# Editing a nanobody against a DnaD domain protein

A phenylalanine juts from a helix in this site on the DnaD domain protein of *Staphylococcus haemolyticus*. Beside it lie a methionine-bearing loop and another helix, which mixes leucines with polar side chains.

Target: KSKKNYTRKNNSSINSDSDISKIFQLITKEIEMIQSPLKLQELEDEINLIKDNKLEITKVAIKYCKENNKDINYLIKVLKNWNNQGVDTKEKALAKVTPKKKKSNETDDVFATMKEKLGAN

Starting nanobody: EVQLVESGGGLVQAGGSLRLSCAASGSVFLERADGWYRQAPGKQRVVVASILSSGTTIYSNSVKGRFTISRDNAKNTVYLQMNSLKPEDTAVYYCWLLNPRKGEYWGQGTQVTVSS

Predicted complex (target, then binder):
Amino acid sequence: KSKKNYTRKNNSSINSDSDISKIFQLITKEIEMIQSPLKLQELEDEINLIKDNKLEITKVAIKYCKENNKDINYLIKVLKNWNNQGVDTKEKALAKVTPKKKKSNETDDVFATMKEKLGAN
Amino acid sequence: EVQLVESGGGLVQAGGSLRLSCAASGSVFLERADGWYRQAPGKQRVVVASILSSGTTIYSNSVKGRFTISRDNAKNTVYLQMNSLKPEDTAVYYCWLLNPRKGEYWGQGTQVTVSS
Repeated sequence: KSKKNYTRKNNSSINSDSDISKIFQLITKEIEMIQSPLKLQELEDEINLIKDNKLEITKVAIKYCKENNKDINYLIKVLKNWNNQGVDTKEKALAKVTPKKKKSNETDDVFATMKEKLGAN
Repeated sequence: EVQLVESGGGLVQAGGSLRLSCAASGSVFLERADGWYRQAPGKQRVVVASILSSGTTIYSNSVKGRFTISRDNAKNTVYLQMNSLKPEDTAVYYCWLLNPRKGEYWGQGTQVTVSS
């Protein structure tokens, strides 16, 4: 038996096994099989706009969606926002999904407001 | 206008193989995505395989490792090679084509029946 035709075809199968293929495998495994051709194309377009660190950045978004029970629509919105905001490193992506405790806690305004609300209510 | 015609369906014993073809007539679109979905009796349609404009292929968990989608742009045809078929693969299989600018196109379907 021979599987020759597929493996001999072209170098694009190697590129397909790189970041894009891994990303879609992760999406299918962790979130859902995409049922809408339009959303499939929209998602591919947004992923392809990520020129550097494509796999690492997209993994952050996928993990966030899984942990928060978000669907493909949300994932597309996240990637669109990050592309508009210049998120081009894993660190920037992590900052977008990490609670506000990533730096000095300038949430003192929030804590002070919460204390006042608890006292007033 | 684009019309999609599926072929290659039929009756096959479990463990067997079939190759579905989806020939598109009309304008050839270089920027396109293609795919297959199936609908078993009394069930909703579900996508089983997709191939993106980049050539990236995506499979549902139920068919991964058994089905292979491919595209021959010169023949304007998309294929679904189905190996190790199971009775639960019995369904009408529909191909679809998406042109990002012109929209989606669907075929009329081809029956695949897998006997135990």

All structures and binding effects here are model predictions, not experimental findings. Numbering runs sequentially along each chain, not by an antibody scheme. Edited residues are the binder's, and their contact partners are the target's. Each variant is compared with the working design, the best so far.

## S54->N

S54 in CDR2 hydrogen-bonds to target E44. The variant is predicted to bind about as tightly as the working design, which stays unchanged. Asparagine loses that bond and only grazes D17 and I20, but binder T57 gains a backbone hydrogen bond to Q25, perhaps compensating.

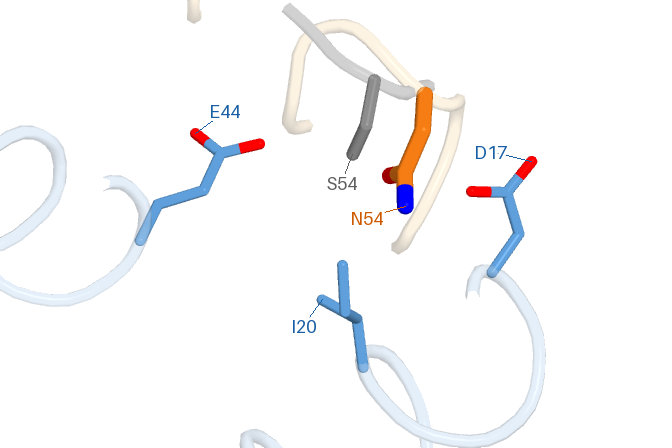
S54->N near target D17, I20 and E44, with the old side chain gray, the new one orange and target residues blue. Only one of the repeated predictions is pictured each time, with dashes for its possible hydrogen bonds; the discussion ignores those that don't recur across predictions.

## S50->L/L52->N

In CDR2, S50 grazes target M33 and L40, while L52 rests against F24, L40 and E44. Under this variant, the modelled interaction is strongly disfavoured, so we drop it. No reliable pose emerges. Leucine may crowd position 50, or asparagine may suit the greasy patch poorly.

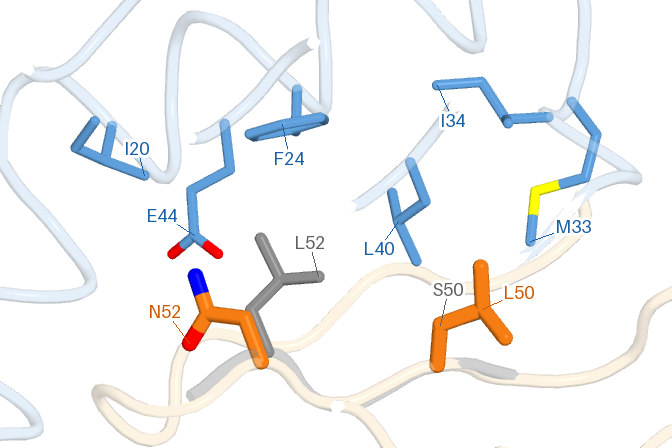
S50->L/L52->N overlaid on the earlier pose, near target F24, M33, L40 and E44.

## L52->Y/E104->V

L52 lies against target F24, L40 and E44, and E104 in CDR3 touches P37. The binder bearing these edits is expected to stick far worse, and neither is kept. It cannot be placed with confidence. Tyrosine could be too bulky, though neither edit is isolated.

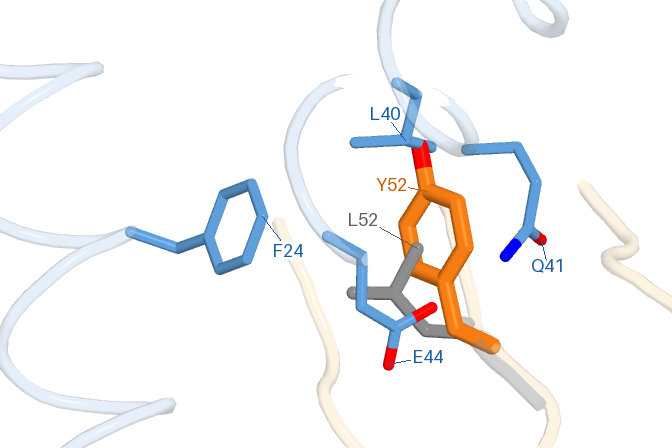
L52->Y overlaid on the earlier pose, near target F24, L40, Q41 and E44.

## L98->V

L98 in CDR3 sits against target P37, L38 and Q41. With this edit the modelled complex strengthens, giving a new working design. Valine keeps the same partners, while binder S53 and S54 gain hydrogen bonds to E44 and binder S60 leaves M33. The shorter side chain may let the nanobody seat better.

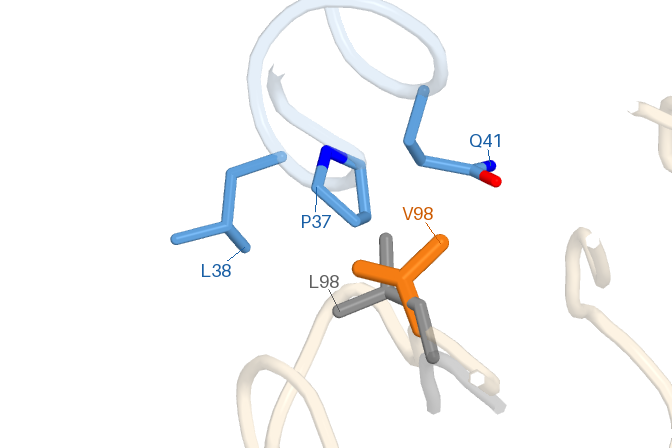
L98->V beside target P37, L38 and Q41.

## A33->L/K102->R

A33 in CDR1 only brushes target Q41, and K102 in CDR3 has no lasting contact. Make both edits and predicted recognition improves greatly, so both carry forward. L33 now reaches L40 and Q41, while R102 still has no steady partner. Leucine filling a gap is plausible, but arginine's share is unknown.

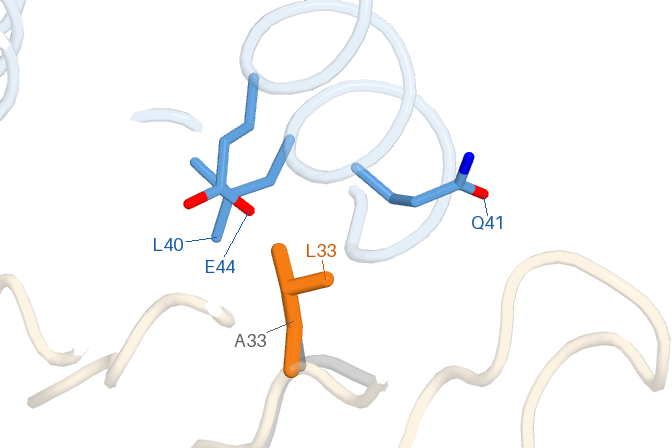
A33->L beside target L40, Q41 and E44.

## S53->H/T56->H

In CDR2, S53 hydrogen-bonds to target E44 through backbone and side chain, and T56 touches S21. This variant is predicted to bind far less tightly and is set aside. H56 meets D17 and I20 and hydrogen-bonds to S21, but H53 merely skims Q41. Binder Y37 also loses Q35 and P37. The rings probably dislodge the loop from E44.

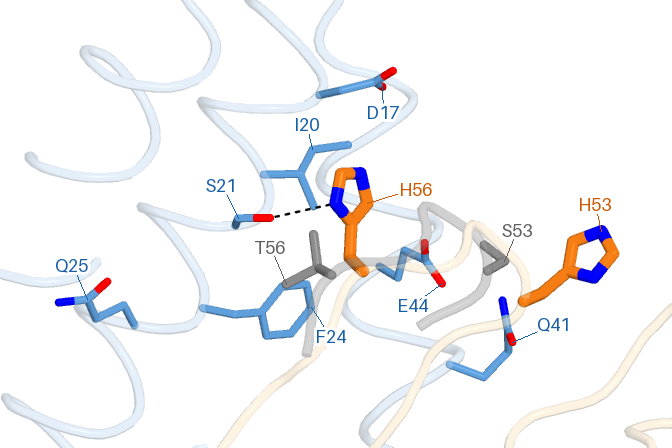
S53->H/T56->H near target D17, I20, S21, Q41 and E44.

## I58->L/E104->V

I58 in CDR2 contacts target F24, T28 and M33, and E104 now touches L38. The modelled interaction is favoured, and both edits join the working design. L58 keeps F24 and M33, and V104 keeps L38. Binder N99 and R102 gain hydrogen bonds to Q41, and R102 also reaches L38. Valine may suit that leucine better than a charge does, though either edit could be responsible.

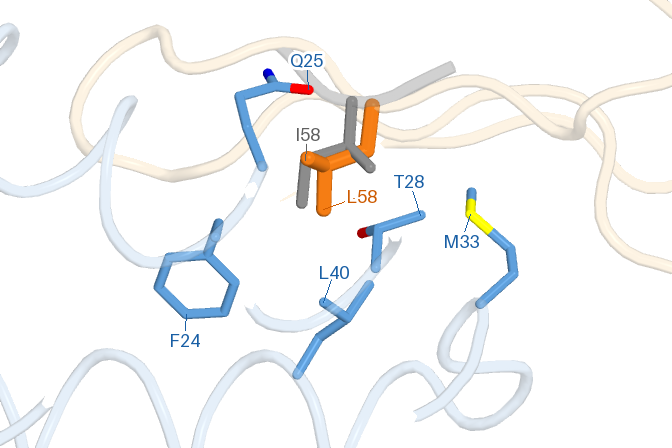
I58->L near target F24, T28 and M33.

## L58->D

L58 covers target F24 and M33. The binder bearing aspartate is expected to stick far worse, so leucine stays. The pose changes, with D58 touching Q25 and forming a salt bridge with K29. That pairing apparently cannot replace the hydrophobic packing.

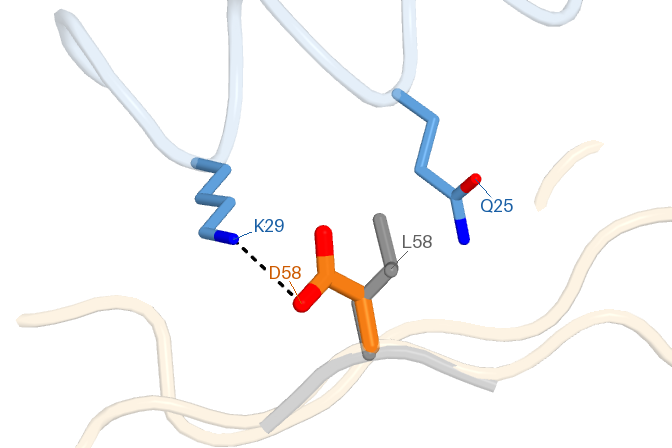
L58->D near target Q25 and K29, with the old binder overlaid on the new pose.

## S50->F

S50 makes only glancing contact with target M33 and L40. With this edit the modelled complex weakens, and serine stays. Phenylalanine does pack against both, but hydrogen bonds from binder S54 to E44 and binder N99 to Q41 disappear. The ring may wedge the surfaces apart.

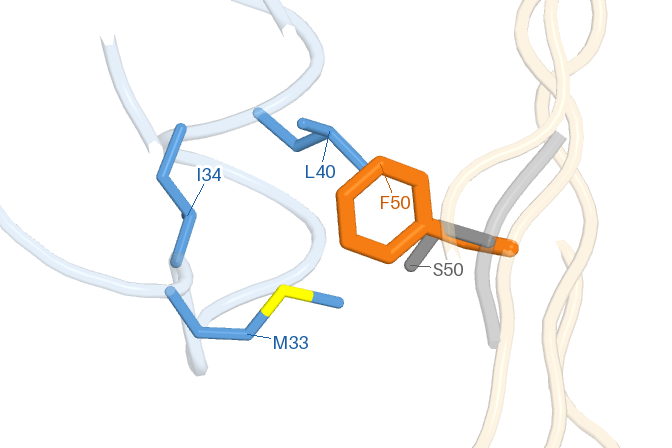
S50->F beside target M33, I34 and L40.

## L58->W/V98->T

L58 rests on target F24 and M33, and V98 on P37 and Q41. Make these edits and predicted recognition deteriorates sharply, so we discard them. No dependable pose is found. Tryptophan's bulk and threonine's polarity are both suspects.

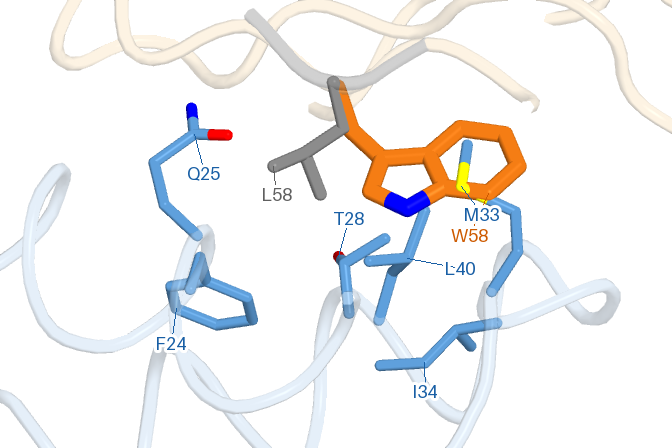
L58->W overlaid on the earlier pose, near target F24, T28 and M33.

## L33->P/R102->Y

L33 contacts target L40 and Q41. R102 by now touches L38, hydrogen-bonds to Q41 and forms a salt bridge with D45. The variant is predicted to bind less tightly and is not kept. Proline retains only Q41, and tyrosine finds no steady partner. Lost packing and lost charge pairing could each contribute.

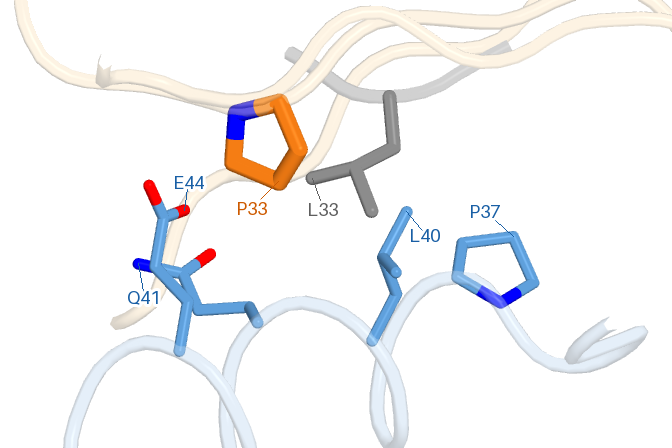
L33->P near target P37, L40 and Q41.

## S50->T/S53->D

S50 skims target M33 and L40, while S53 hydrogen-bonds to E44. The modelled interaction is strongly disfavoured, and both serines remain. T50 meets L40, but D53 hardly reaches E44, and binder S54 loses a hydrogen bond there. Repulsion between carboxylates is plausible, as is crowding at 50.

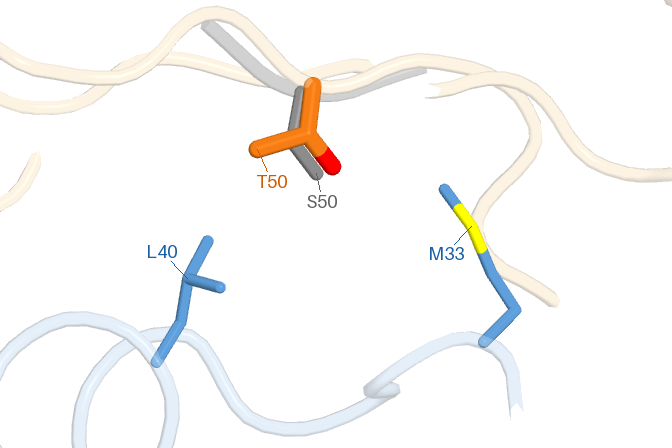
S50->T beside target M33 and L40.

## V98->D

V98 lies against target P37 and Q41. The binder bearing aspartate is expected to stick worse, so valine stays. D98 keeps only Q41. Binder W106 picks up P37, but binder Y37 loses it, and binder N99 loses its bond to Q41. A charge is probably a poor neighbour for the nonpolar proline ring.

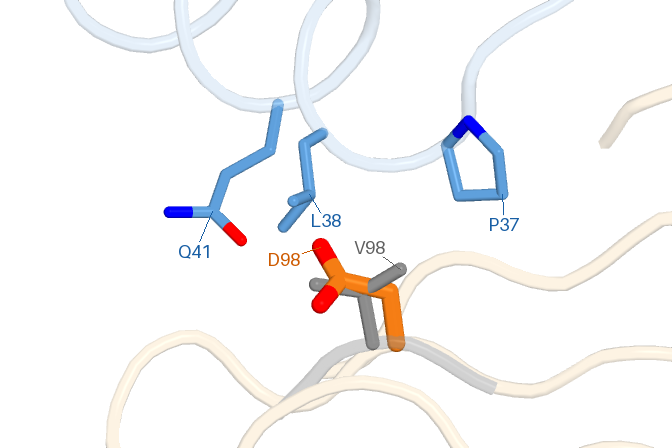
V98->D near target P37, L38 and Q41.

## L58->F/R102->Y

L58 spans target F24 and M33, and R102 engages L38, Q41 and D45. With these edits the modelled complex weakens greatly, and neither is adopted. F58 keeps only F24, Y102 has no lasting contact, and binder T57 loses its backbone bond to Q25. Poor ring fit at 58 may compound the loss of arginine.

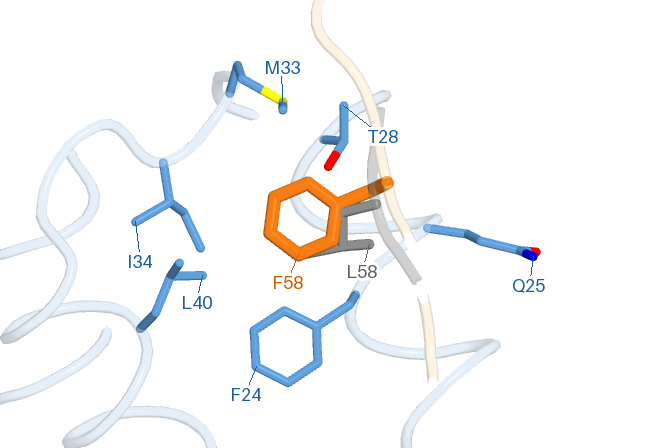
L58->F near target F24, Q25 and M33.

## E31->Y/V98->M

E31 in CDR1 has no steady partner, while V98 touches target P37 and Q41. Make both edits and predicted recognition deteriorates, so we keep neither. Y31 hydrogen-bonds to D45 and M98 contacts P37 and L38, but binder N99 loses its Q41 bond and binder R102 leaves L38. Methionine may displace CDR3, though tyrosine's effect cannot be separated.

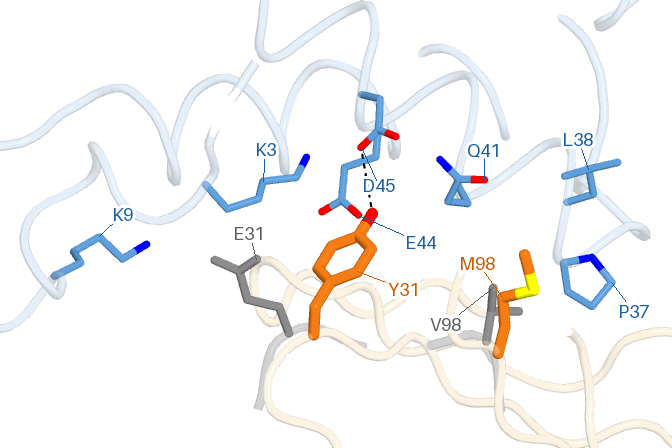
E31->Y/V98->M near target P37, L38, Q41 and D45.

## V98->I

V98 nestles against target P37 and Q41. This variant is predicted to bind less tightly, so valine remains. Isoleucine adds L38, yet binder N99 and R102 lose their hydrogen bonds to Q41, and R102 leaves L38. Even one extra carbon seems to disturb the loop.

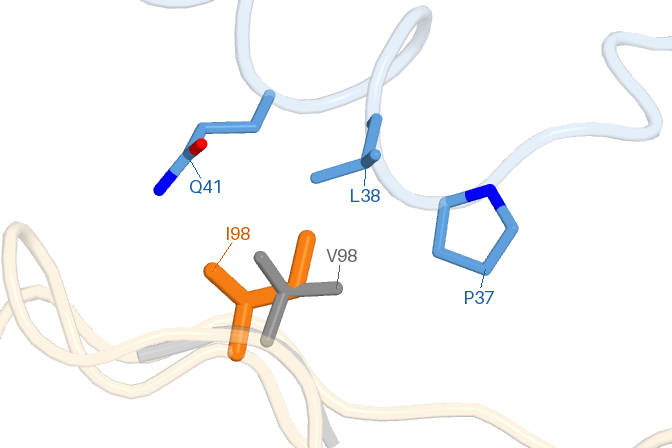
V98->I beside target P37, L38 and Q41.

## What this target wants

The best design carries A33->L/I58->L/L98->V/K102->R/E104->V. It has a confidently modelled interface and is predicted to bind far better than the start.

Final nanobody: EVQLVESGGGLVQAGGSLRLSCAASGSVFLERLDGWYRQAPGKQRVVVASILSSGTTLYSNSVKGRFTISRDNAKNTVYLQMNSLKPEDTAVYYCWLVNPRRGVYWGQGTQVTVSS

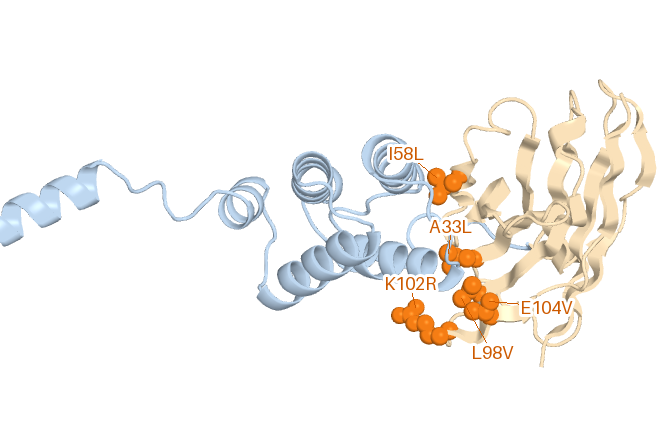
The final complex, with the target pale blue, the binder pale orange and side chains changed from the start as orange spheres.

The predictions favor moderately sized aliphatic side chains over the hydrophobic patches: binder L52 and L58 around target F24, binder L33 at target L40, and binder V104 at target L38. Beside target P37, binder position 98 does best with valine, accompanied by binder W96 and Y37.

Around that core they favor small hydrogen-bond donors, binder S53 and S54, facing target E44, though asparagine is tolerated at 54. Binder R102 suits target Q41 and D45, and the backbones of binder V47, T57 and N99 bond to target Q35, Q25 and Q41, respectively.

Avoid aspartate at binder 58 or 98, phenylalanine at 50, and anything larger than valine at 98. Replacing binder L52, S53 or R102, or putting an aromatic at 58, also fares poorly, but only paired edits support that. In these models, added contact is seldom worthwhile when it costs the hydrogen bonds to target Q41 and E44.